# A minibinder against an actinomycete isomerase-family protein

The surface this binder covers is formed by one long target helix, parts of neighbouring helices and a short stretch of strand. It mixes nonpolar side chains with charged ones, particularly arginines. The target is a mycothiol-dependent maleylpyruvate isomerase metal-binding domain-containing protein from Actinomycetes, and the sequence shown may be just one domain of it.

Target sequence: MTQTYGEAARLPQTDRDQSAAVAEAEGRAAMAVLEKLGDDDWHRPTDCVEWDVRTLVSHLVAQCEDNISLATMARREITGRLRHPGMGPVDAHMAAQVADHTTASGPELTKRFGLLWPRAARARRRRPGLLRRARIDTGVAAAPRMSVGHLLDTVYNRDLWMHRIDLTRATGQSLVVGEHDRLIVEQVIRDLALAWSGAPVALELTGPAGGAWLLGSGEPASVVRADAVACLRALAGRDPDVPLELVRGADTALAAVRRARVVF

Starting binder, a helical protein of 73 residues: MFGLEIVALGIDIDNDAAIDEFIDQLTDDEGISREELKEFLRRELRRIRRRNSRRDRRLRRFLRAVLRRLERD

Predicted complex (target, then binder):
Amino acid sequence: MTQTYGEAARLPQTDRDQSAAVAEAEGRAAMAVLEKLGDDDWHRPTDCVEWDVRTLVSHLVAQCEDNISLATMARREITGRLRHPGMGPVDAHMAAQVADHTTASGPELTKRFGLLWPRAARARRRRPGLLRRARIDTGVAAAPRMSVGHLLDTVYNRDLWMHRIDLTRATGQSLVVGEHDRLIVEQVIRDLALAWSGAPVALELTGPAGGAWLLGSGEPASVVRADAVACLRALAGRDPDVPLELVRGADTALAAVRRARVVF
Amino acid sequence: MFGLEIVALGIDIDNDAAIDEFIDQLTDDEGISREELKEFLRRELRRIRRRNSRRDRRLRRFLRAVLRRLERD
């Protein structure tokens, strides 16, 4: 049987309006998780090893605040650099984010996230097109440069999505997967394919957010299969031991997928 | 940092009132002092002094404009 794989590098990026709809859907999914957190959940460790659940949620609130106010974002970049000079710039910024919410309770953070997440999505959508076309240095090795539009429309969405997974794993909630999850997965795989430099590989992702794509171009000699959520967690730098199956082809293809990173 | 680059792209550096408003927003909520901001700006200008991309030149102009407004005090 002939298996046909569309080239992931040819997938279109979601446009501004699609990306805002994804942000709203992901915000609702995140709220559903936050609303189920009980008193014992807030202190549980997460896969973000520096953060318990409360601290992780404070990052989510602060990210909304940064999206709404560029002055707040800039302040946190400055205070992060001044107060955490040994950290890389992204980590320093996040340290400043969580420091602003040190005294907030979990329920207070849930309420604030609920008020802010639709405003954050709207603020990202409304940034002017000229700004969106500008390219910036991210300070992240996995994607050293990107357009502001790419950051606003894809990276913030996958960041919230990945943290929703972190929260469900920390607390034992089931991950609810819908159509918007598939769009987020697709955009991550698009970015992976745009950065792909090895021999062509067919990537088969299982589960409700899954799909099958070609990394590279031409005929793939290798086929790698994995659970979609597990694979994307590995692409985000979580869990180096993710189960990847070499369905056929070379072990070098498996190693290349395992080595690959995408900015979340 | 890309947040400062984003702000630099969005502010008219010839508009002194916009620069002053940005300074006030950074300093009024007990985030950072004016002296901390000056020190940061001087350090950042040194860090990027040899970089000459369009992005770097725009960021440098913005940081200088902010520092100039702070130093008028």

All structures and effects on binding here are a prediction model's presumably reasonable guesses, and none has been measured. Each mutant is made from the best design so far and compared with it. Substitutions are always in the binder.

## The start of helix 1 and the neighbouring helices

The first mutant changes glycine 3 to serine. Gly3, near the start of binder helix 1, hydrogen-bonds through its backbone to the target's Glu77. The mutant is expected to be a much weaker binder, and no reliable bound structure emerges. Glycine probably lets the backbone approach Glu77 more closely than even a small side chain allows.

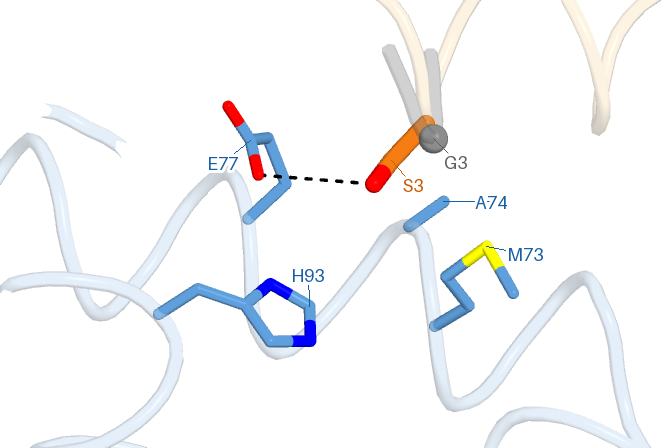
Glycine 3 to serine near target Met73, Ala74, Glu77 and His93, with the old residue in gray, the new in orange and the target's in blue. Dashes in these pictures mark polar contacts in a single prediction; the text goes by what most predictions agree on, which may be fewer bonds.

Next, leucine 4 to serine is paired with arginine 43 to glutamate. Leu4 packs against target Ile78 and makes a backbone hydrogen bond to Glu77, while Arg43, in helix 3, only grazes target Arg81 and Leu82. Predicted binding is far weaker, with no dependable placement on the target. Removing leucine's nonpolar surface is a plausible cause, but the charge reversal may also contribute.

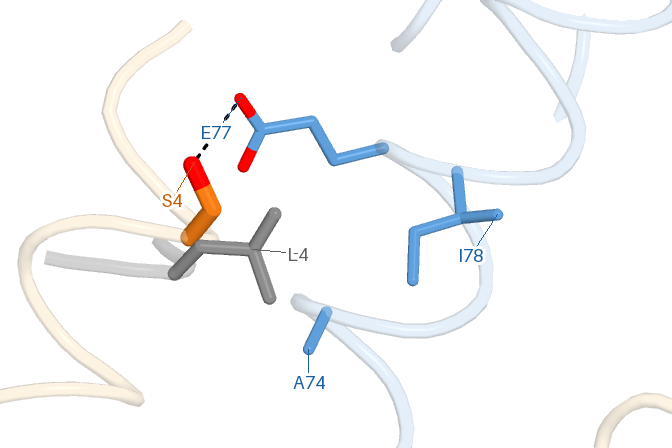
Leucine 4 to serine, with target Ala74, Glu77 and Ile78.

Another mutant combines glutamate 5 to serine with leucine 26 to glutamate. Glu5 touches target Ile136 and hydrogen-bonds to the backbone of Asp137. Leu26, in helix 2, lies against target Ala74, Arg75 and Ile78. A much weaker binder is expected, and its position is uncertain. Burying a carboxylate in place of leucine would be costly, although the two effects cannot be separated. The starting design remains the best so far.

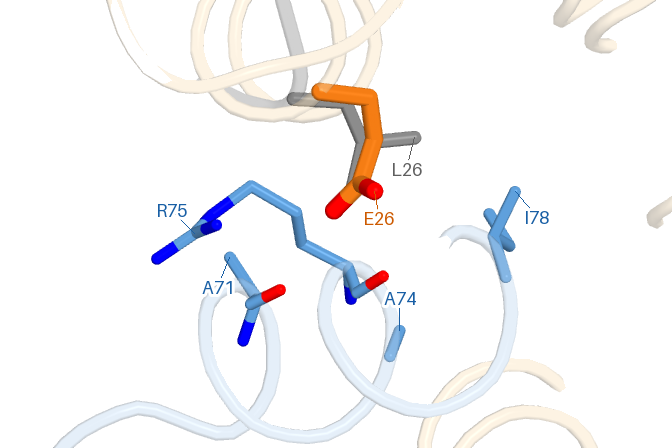
Leucine 26 to glutamate, with target Ala71, Ala74, Arg75 and Ile78.

## Nonpolar side chains of helices 1 and 3

Isoleucine 48 to leucine alters a helix 3 residue that has no persistent contact with the target. This mutant is expected to be a stronger binder and becomes the best design so far. Leu48 makes no lasting contact either, so the interface does not explain the gain. Leucine generally suits helices better than the β-branched isoleucine and may steady the binder's own fold.

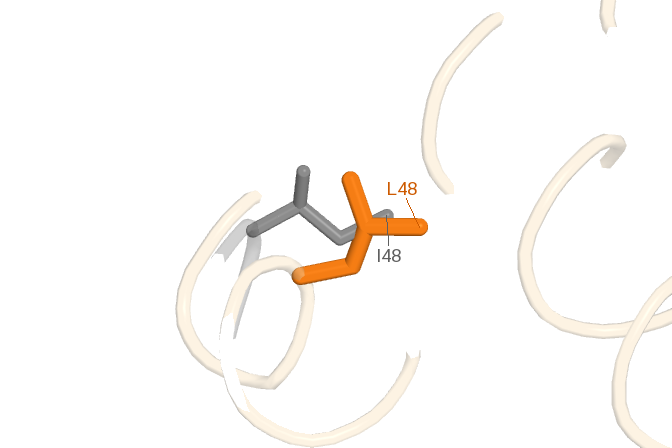
Isoleucine 48 to leucine, with no target residue close enough to draw.

Phenylalanine 2 to aspartate comes together with isoleucine 6 to phenylalanine. Phe2 rests on target Met73, Ile136 and Leu151, and Ile6 on target Leu70, Leu131 and Val148. The pair is expected to make a far weaker binder, for which the model finds no convincing arrangement. One substitution brings charge into a nonpolar patch and the other may overfill it, so either could be responsible.

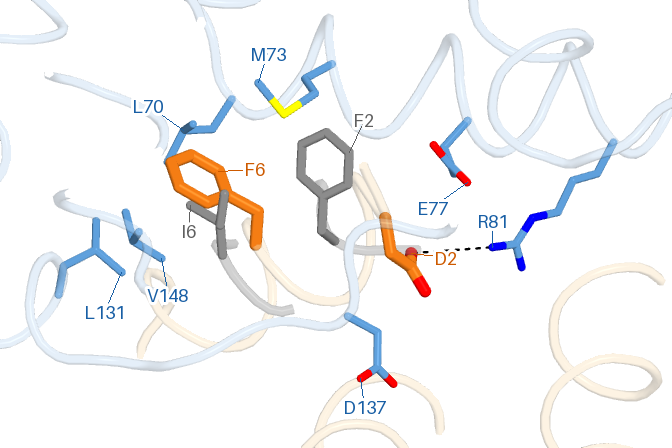
Phenylalanine 2 to aspartate and isoleucine 6 to phenylalanine, with target residues including Leu70, Met73, Glu77, Leu131 and Val148.

In helix 3, phenylalanine 40 to isoleucine accompanies glutamate 44 to lysine. Phe40 covers target Ile78, Arg81 and Leu82, and Glu44 forms a salt bridge with that same arginine. Expected binding falls steeply, and the complex cannot be modelled with confidence. Isoleucine offers less surface than the ring, and lysine would repel Arg81, though their shares of the loss are unknown. Neither double mutant is kept.

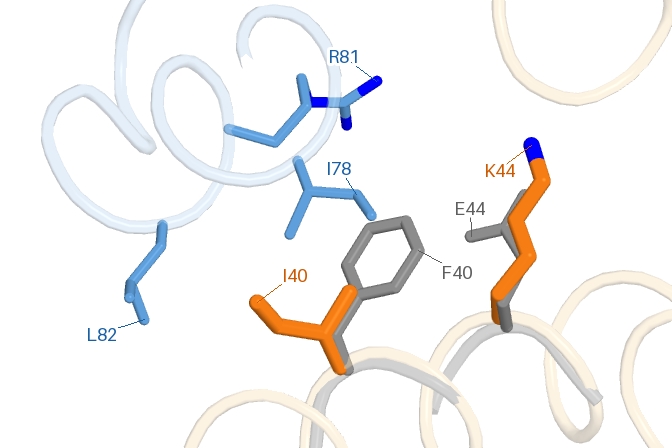
Phenylalanine 40 to isoleucine and glutamate 44 to lysine, with target Ile78, Arg81 and Leu82.

## Where helices 1 and 2 meet the target

Glycine 10 to alanine adds a methyl group at a helix 1 position with no regular target contact. The result is expected to be a stronger binder, and Ala10 is carried forward with Leu48. The new residue only brushes target Leu70. Elsewhere, binder Glu5 regains its contacts with Ile136 and Asp137 and the Phe2 backbone bonds to Glu77, while other contacts lapse, including the salt bridge from binder Glu36 to Arg83. Alanine's greater preference for helices probably matters more than its slight contact.

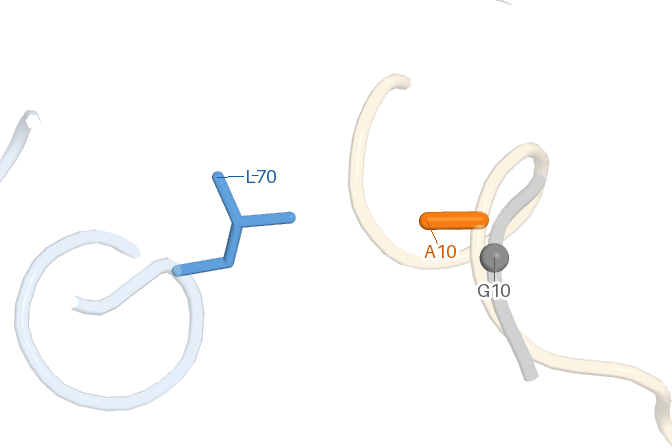
Glycine 10 to alanine, with target Leu70.

Phenylalanine 22 to leucine replaces a helix 2 ring that lies over target Ala71 and Ala74. This is expected to be a much weaker binder and is set aside. Leu22 touches Ala74 and Arg75 instead, and the binder shifts: Phe2 and Leu4 lose their backbone bonds to Glu77, and Ile6 leaves target Leu70. Alanines leave a shallow hollow on a helix, and the broad ring may be needed to fill it and position helix 1.

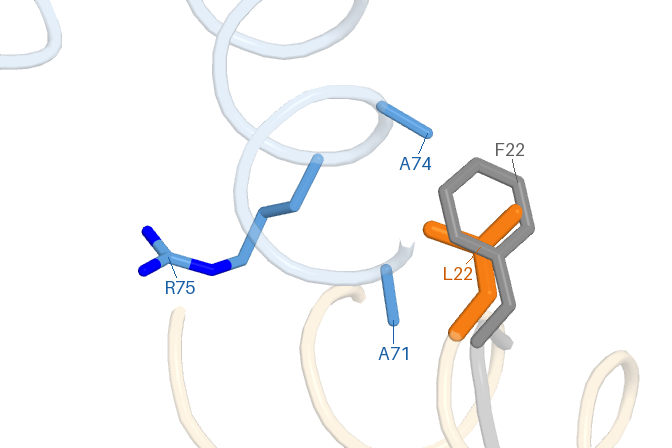
Phenylalanine 22 to leucine, with the old binder laid onto the new pose beside target Ala71, Ala74 and Arg75.

Leucine 9 to alanine shortens a helix 1 side chain that packs against target Leu131 and Ala134. The prediction is for a stronger binder, so Ala9 joins the best design so far. It scarcely reaches those residues, but binder Ala10 now meets Leu131, Leu4 packs against Glu77 and Arg55 against Arg135, while the Phe2 backbone bond to Glu77 is lost. The leucine may have kept the helix from settling, a reminder that a contact is not necessarily a benefit.

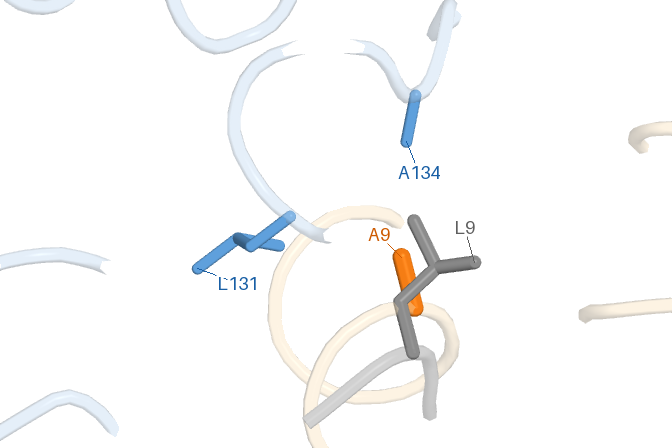
Leucine 9 to alanine, with target Leu131 and Ala134.

The following mutant changes isoleucine 13 to proline and glutamine 25 to arginine. Ile13 sits in a loop with no sustained target contact, and Gln25, in helix 2, touches target Ala71. Together they are expected to give a stronger binder, and both are retained. Arg25 stays on Ala71 and adds a hydrogen bond to Ser69, while Pro13 remains clear of the target. Binder Glu30 now engages Ala71 and Thr72, and Leu4 trades Ile78 for Ala74, although Ile6 and Val7 leave Leu70. The gain could come from a stiffer loop, from the longer side chain at 25, or from both.

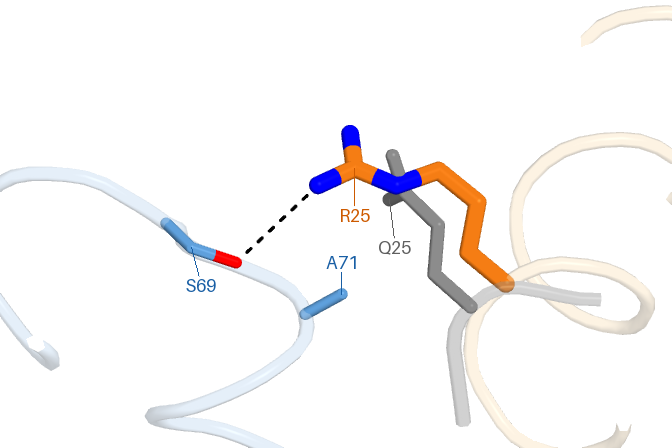
Glutamine 25 to arginine, with target Ser69 and Ala71.

## The polar rim

Arginine 58 to asparagine affects helix 4, where Arg58 hydrogen-bonds to the backbone of target Arg135. The mutant is expected to be a weaker binder. Asn58 has no steady contact, probably because it is too short to reach the strand. Other contacts also rearrange, with binder Glu30 leaving Ala71 and Thr72, so the lost bond may be only part of the cause. Arg58 stays.

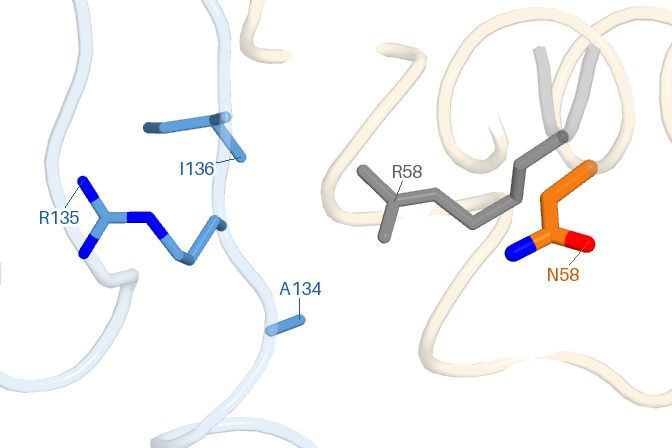
Arginine 58 to asparagine, with target Ala134, Arg135 and Ile136.

Glutamate 30 to phenylalanine replaces a helix 2 residue that packs against target Ala71, Thr72 and Arg75, hydrogen-bonding to the threonine and forming a salt bridge with the arginine. A weaker binder is the expected result. Phe30 touches the same residues but can make neither polar interaction, which probably accounts for the loss. Binder Glu36 also loses its salt bridge to Arg83.

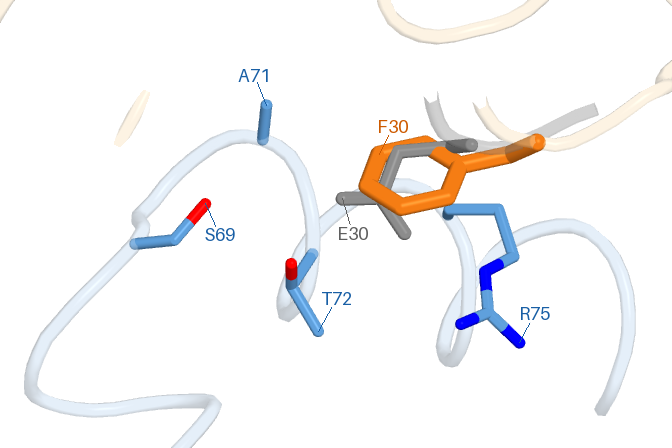
Glutamate 30 to phenylalanine, with target Ser69, Ala71, Thr72 and Arg75.

Glutamate 30 to methionine puts a flexible, uncharged chain in place of the same partner of Thr72 and Arg75. It too is expected to be a weaker binder. Met30 preserves the packing but lacks the hydrogen bond and salt bridge. Since two differently shaped nonpolar residues both fall short, the carboxylate appears to be what matters, and Glu30 is kept.

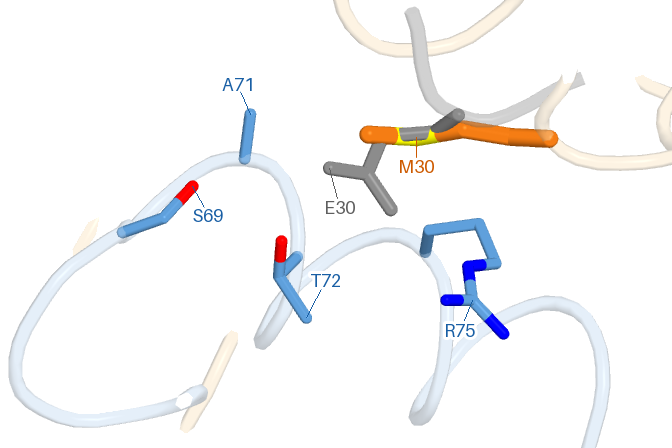
Glutamate 30 to methionine, with target Ser69, Ala71, Thr72 and Arg75.

Arginine 25 to lysine keeps the charge on a residue that touches target Ala71 and hydrogen-bonds to Ser69. Predicted binding is about the same, and the best design so far keeps its arginine. Lys25 still packs against Ala71 but makes no bond to Ser69, which suggests that this bond contributes little.

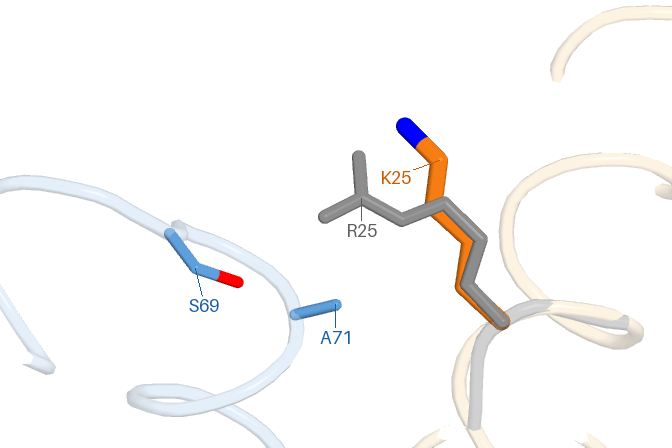
Arginine 25 to lysine, with target Ser69 and Ala71.

## The aromatic contacts and the target's strand

Phenylalanine 2 to tyrosine adds a hydroxyl to the ring that now lies against target Ile136, Thr138 and Leu151. The mutant is expected to be neither a stronger nor a weaker binder. Tyr2 keeps the same partners, so the site appears to accommodate the hydroxyl without benefiting from it.

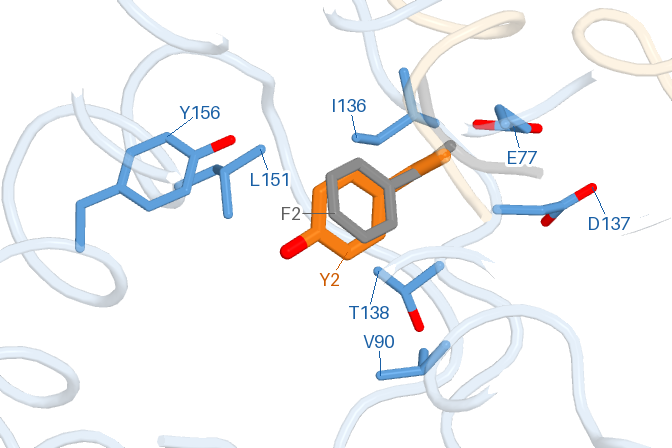
Phenylalanine 2 to tyrosine, with target residues including Glu77, Ile136, Thr138, Leu151 and Tyr156.

Phenylalanine 40 to tyrosine makes the same change over target Ile78, Arg81 and Leu82. Here the expected strength of binding is essentially unchanged. Tyr40 covers the same residues, consistent with the ring supplying the useful surface. Neither tyrosine is adopted.

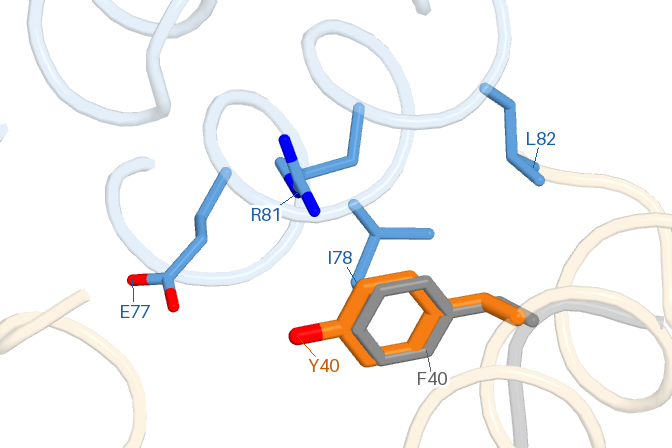
Phenylalanine 40 to tyrosine, with target Glu77, Ile78, Arg81 and Leu82.

Glutamate 5 to aspartate shortens a residue that at this stage touches target Ile136 and sits near the like-charged Asp137. A binder of similar strength is predicted, and Glu5 remains. Asp5 keeps the Ile136 contact and hydrogen-bonds to the Asp137 backbone. That gain may be offset by losses elsewhere, including the salt bridge from binder Glu36 to Arg83.

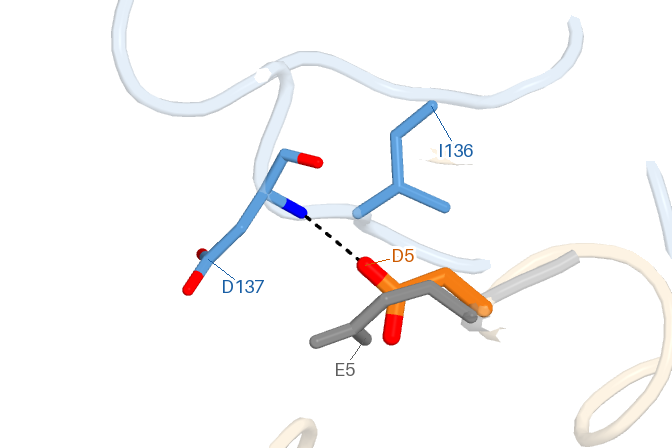
Glutamate 5 to aspartate, with target Ile136 and Asp137.

## The complete interface

The best design overall carries leucine 9 to alanine, glycine 10 to alanine, isoleucine 13 to proline, glutamine 25 to arginine and isoleucine 48 to leucine. It is expected to be a much stronger binder than the starting design, and its interface is modelled with confidence.

Final binder sequence: MFGLEIVAAAIDPDNDAAIDEFIDRLTDDEGISREELKEFLRRELRRLRRRNSRRDRRLRRFLRAVLRRLERD

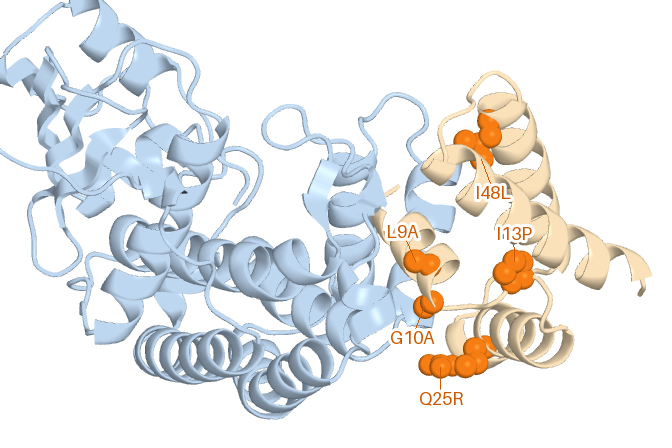
The whole final complex, with the target in pale blue, the binder in pale orange and the side chains that differ from the start as orange spheres.

Against this target, the predictions favor a nonpolar centre with a matched polar rim. Binder helix 1 presents Gly3 and the Leu4 backbone to target Glu77, an aromatic ring at position 2 to Ile136 and Leu151, and Ile6 to Met73, Leu131 and Ile136. Along the target's long helix, Phe22 covers Ala74, Leu26 lies beside it, and phenylalanine or tyrosine at 40 covers Ile78 and Leu82. The case for the side chains of Leu4, Ile6 and Leu26, and for needing rings at 2 and 40, rests partly on double mutants.

At the rim, the predictions favor glutamate at binder position 30 for target Thr72 and Arg75, and arginine at 58 for the Arg135 backbone. Binder Glu44 pairs with Arg81, though it is never changed alone. Position 25 accepts arginine or lysine, and position 5 either acidic residue. Alanines at 9 and 10 and leucine at 48 help, probably through fit and helix stability. The changes to avoid are serine at 3, a bulky leucine at 9, leucine in place of the ring at 22, a nonpolar residue at 30, a short side chain at 58 and, less certainly, charge in the nonpolar centre.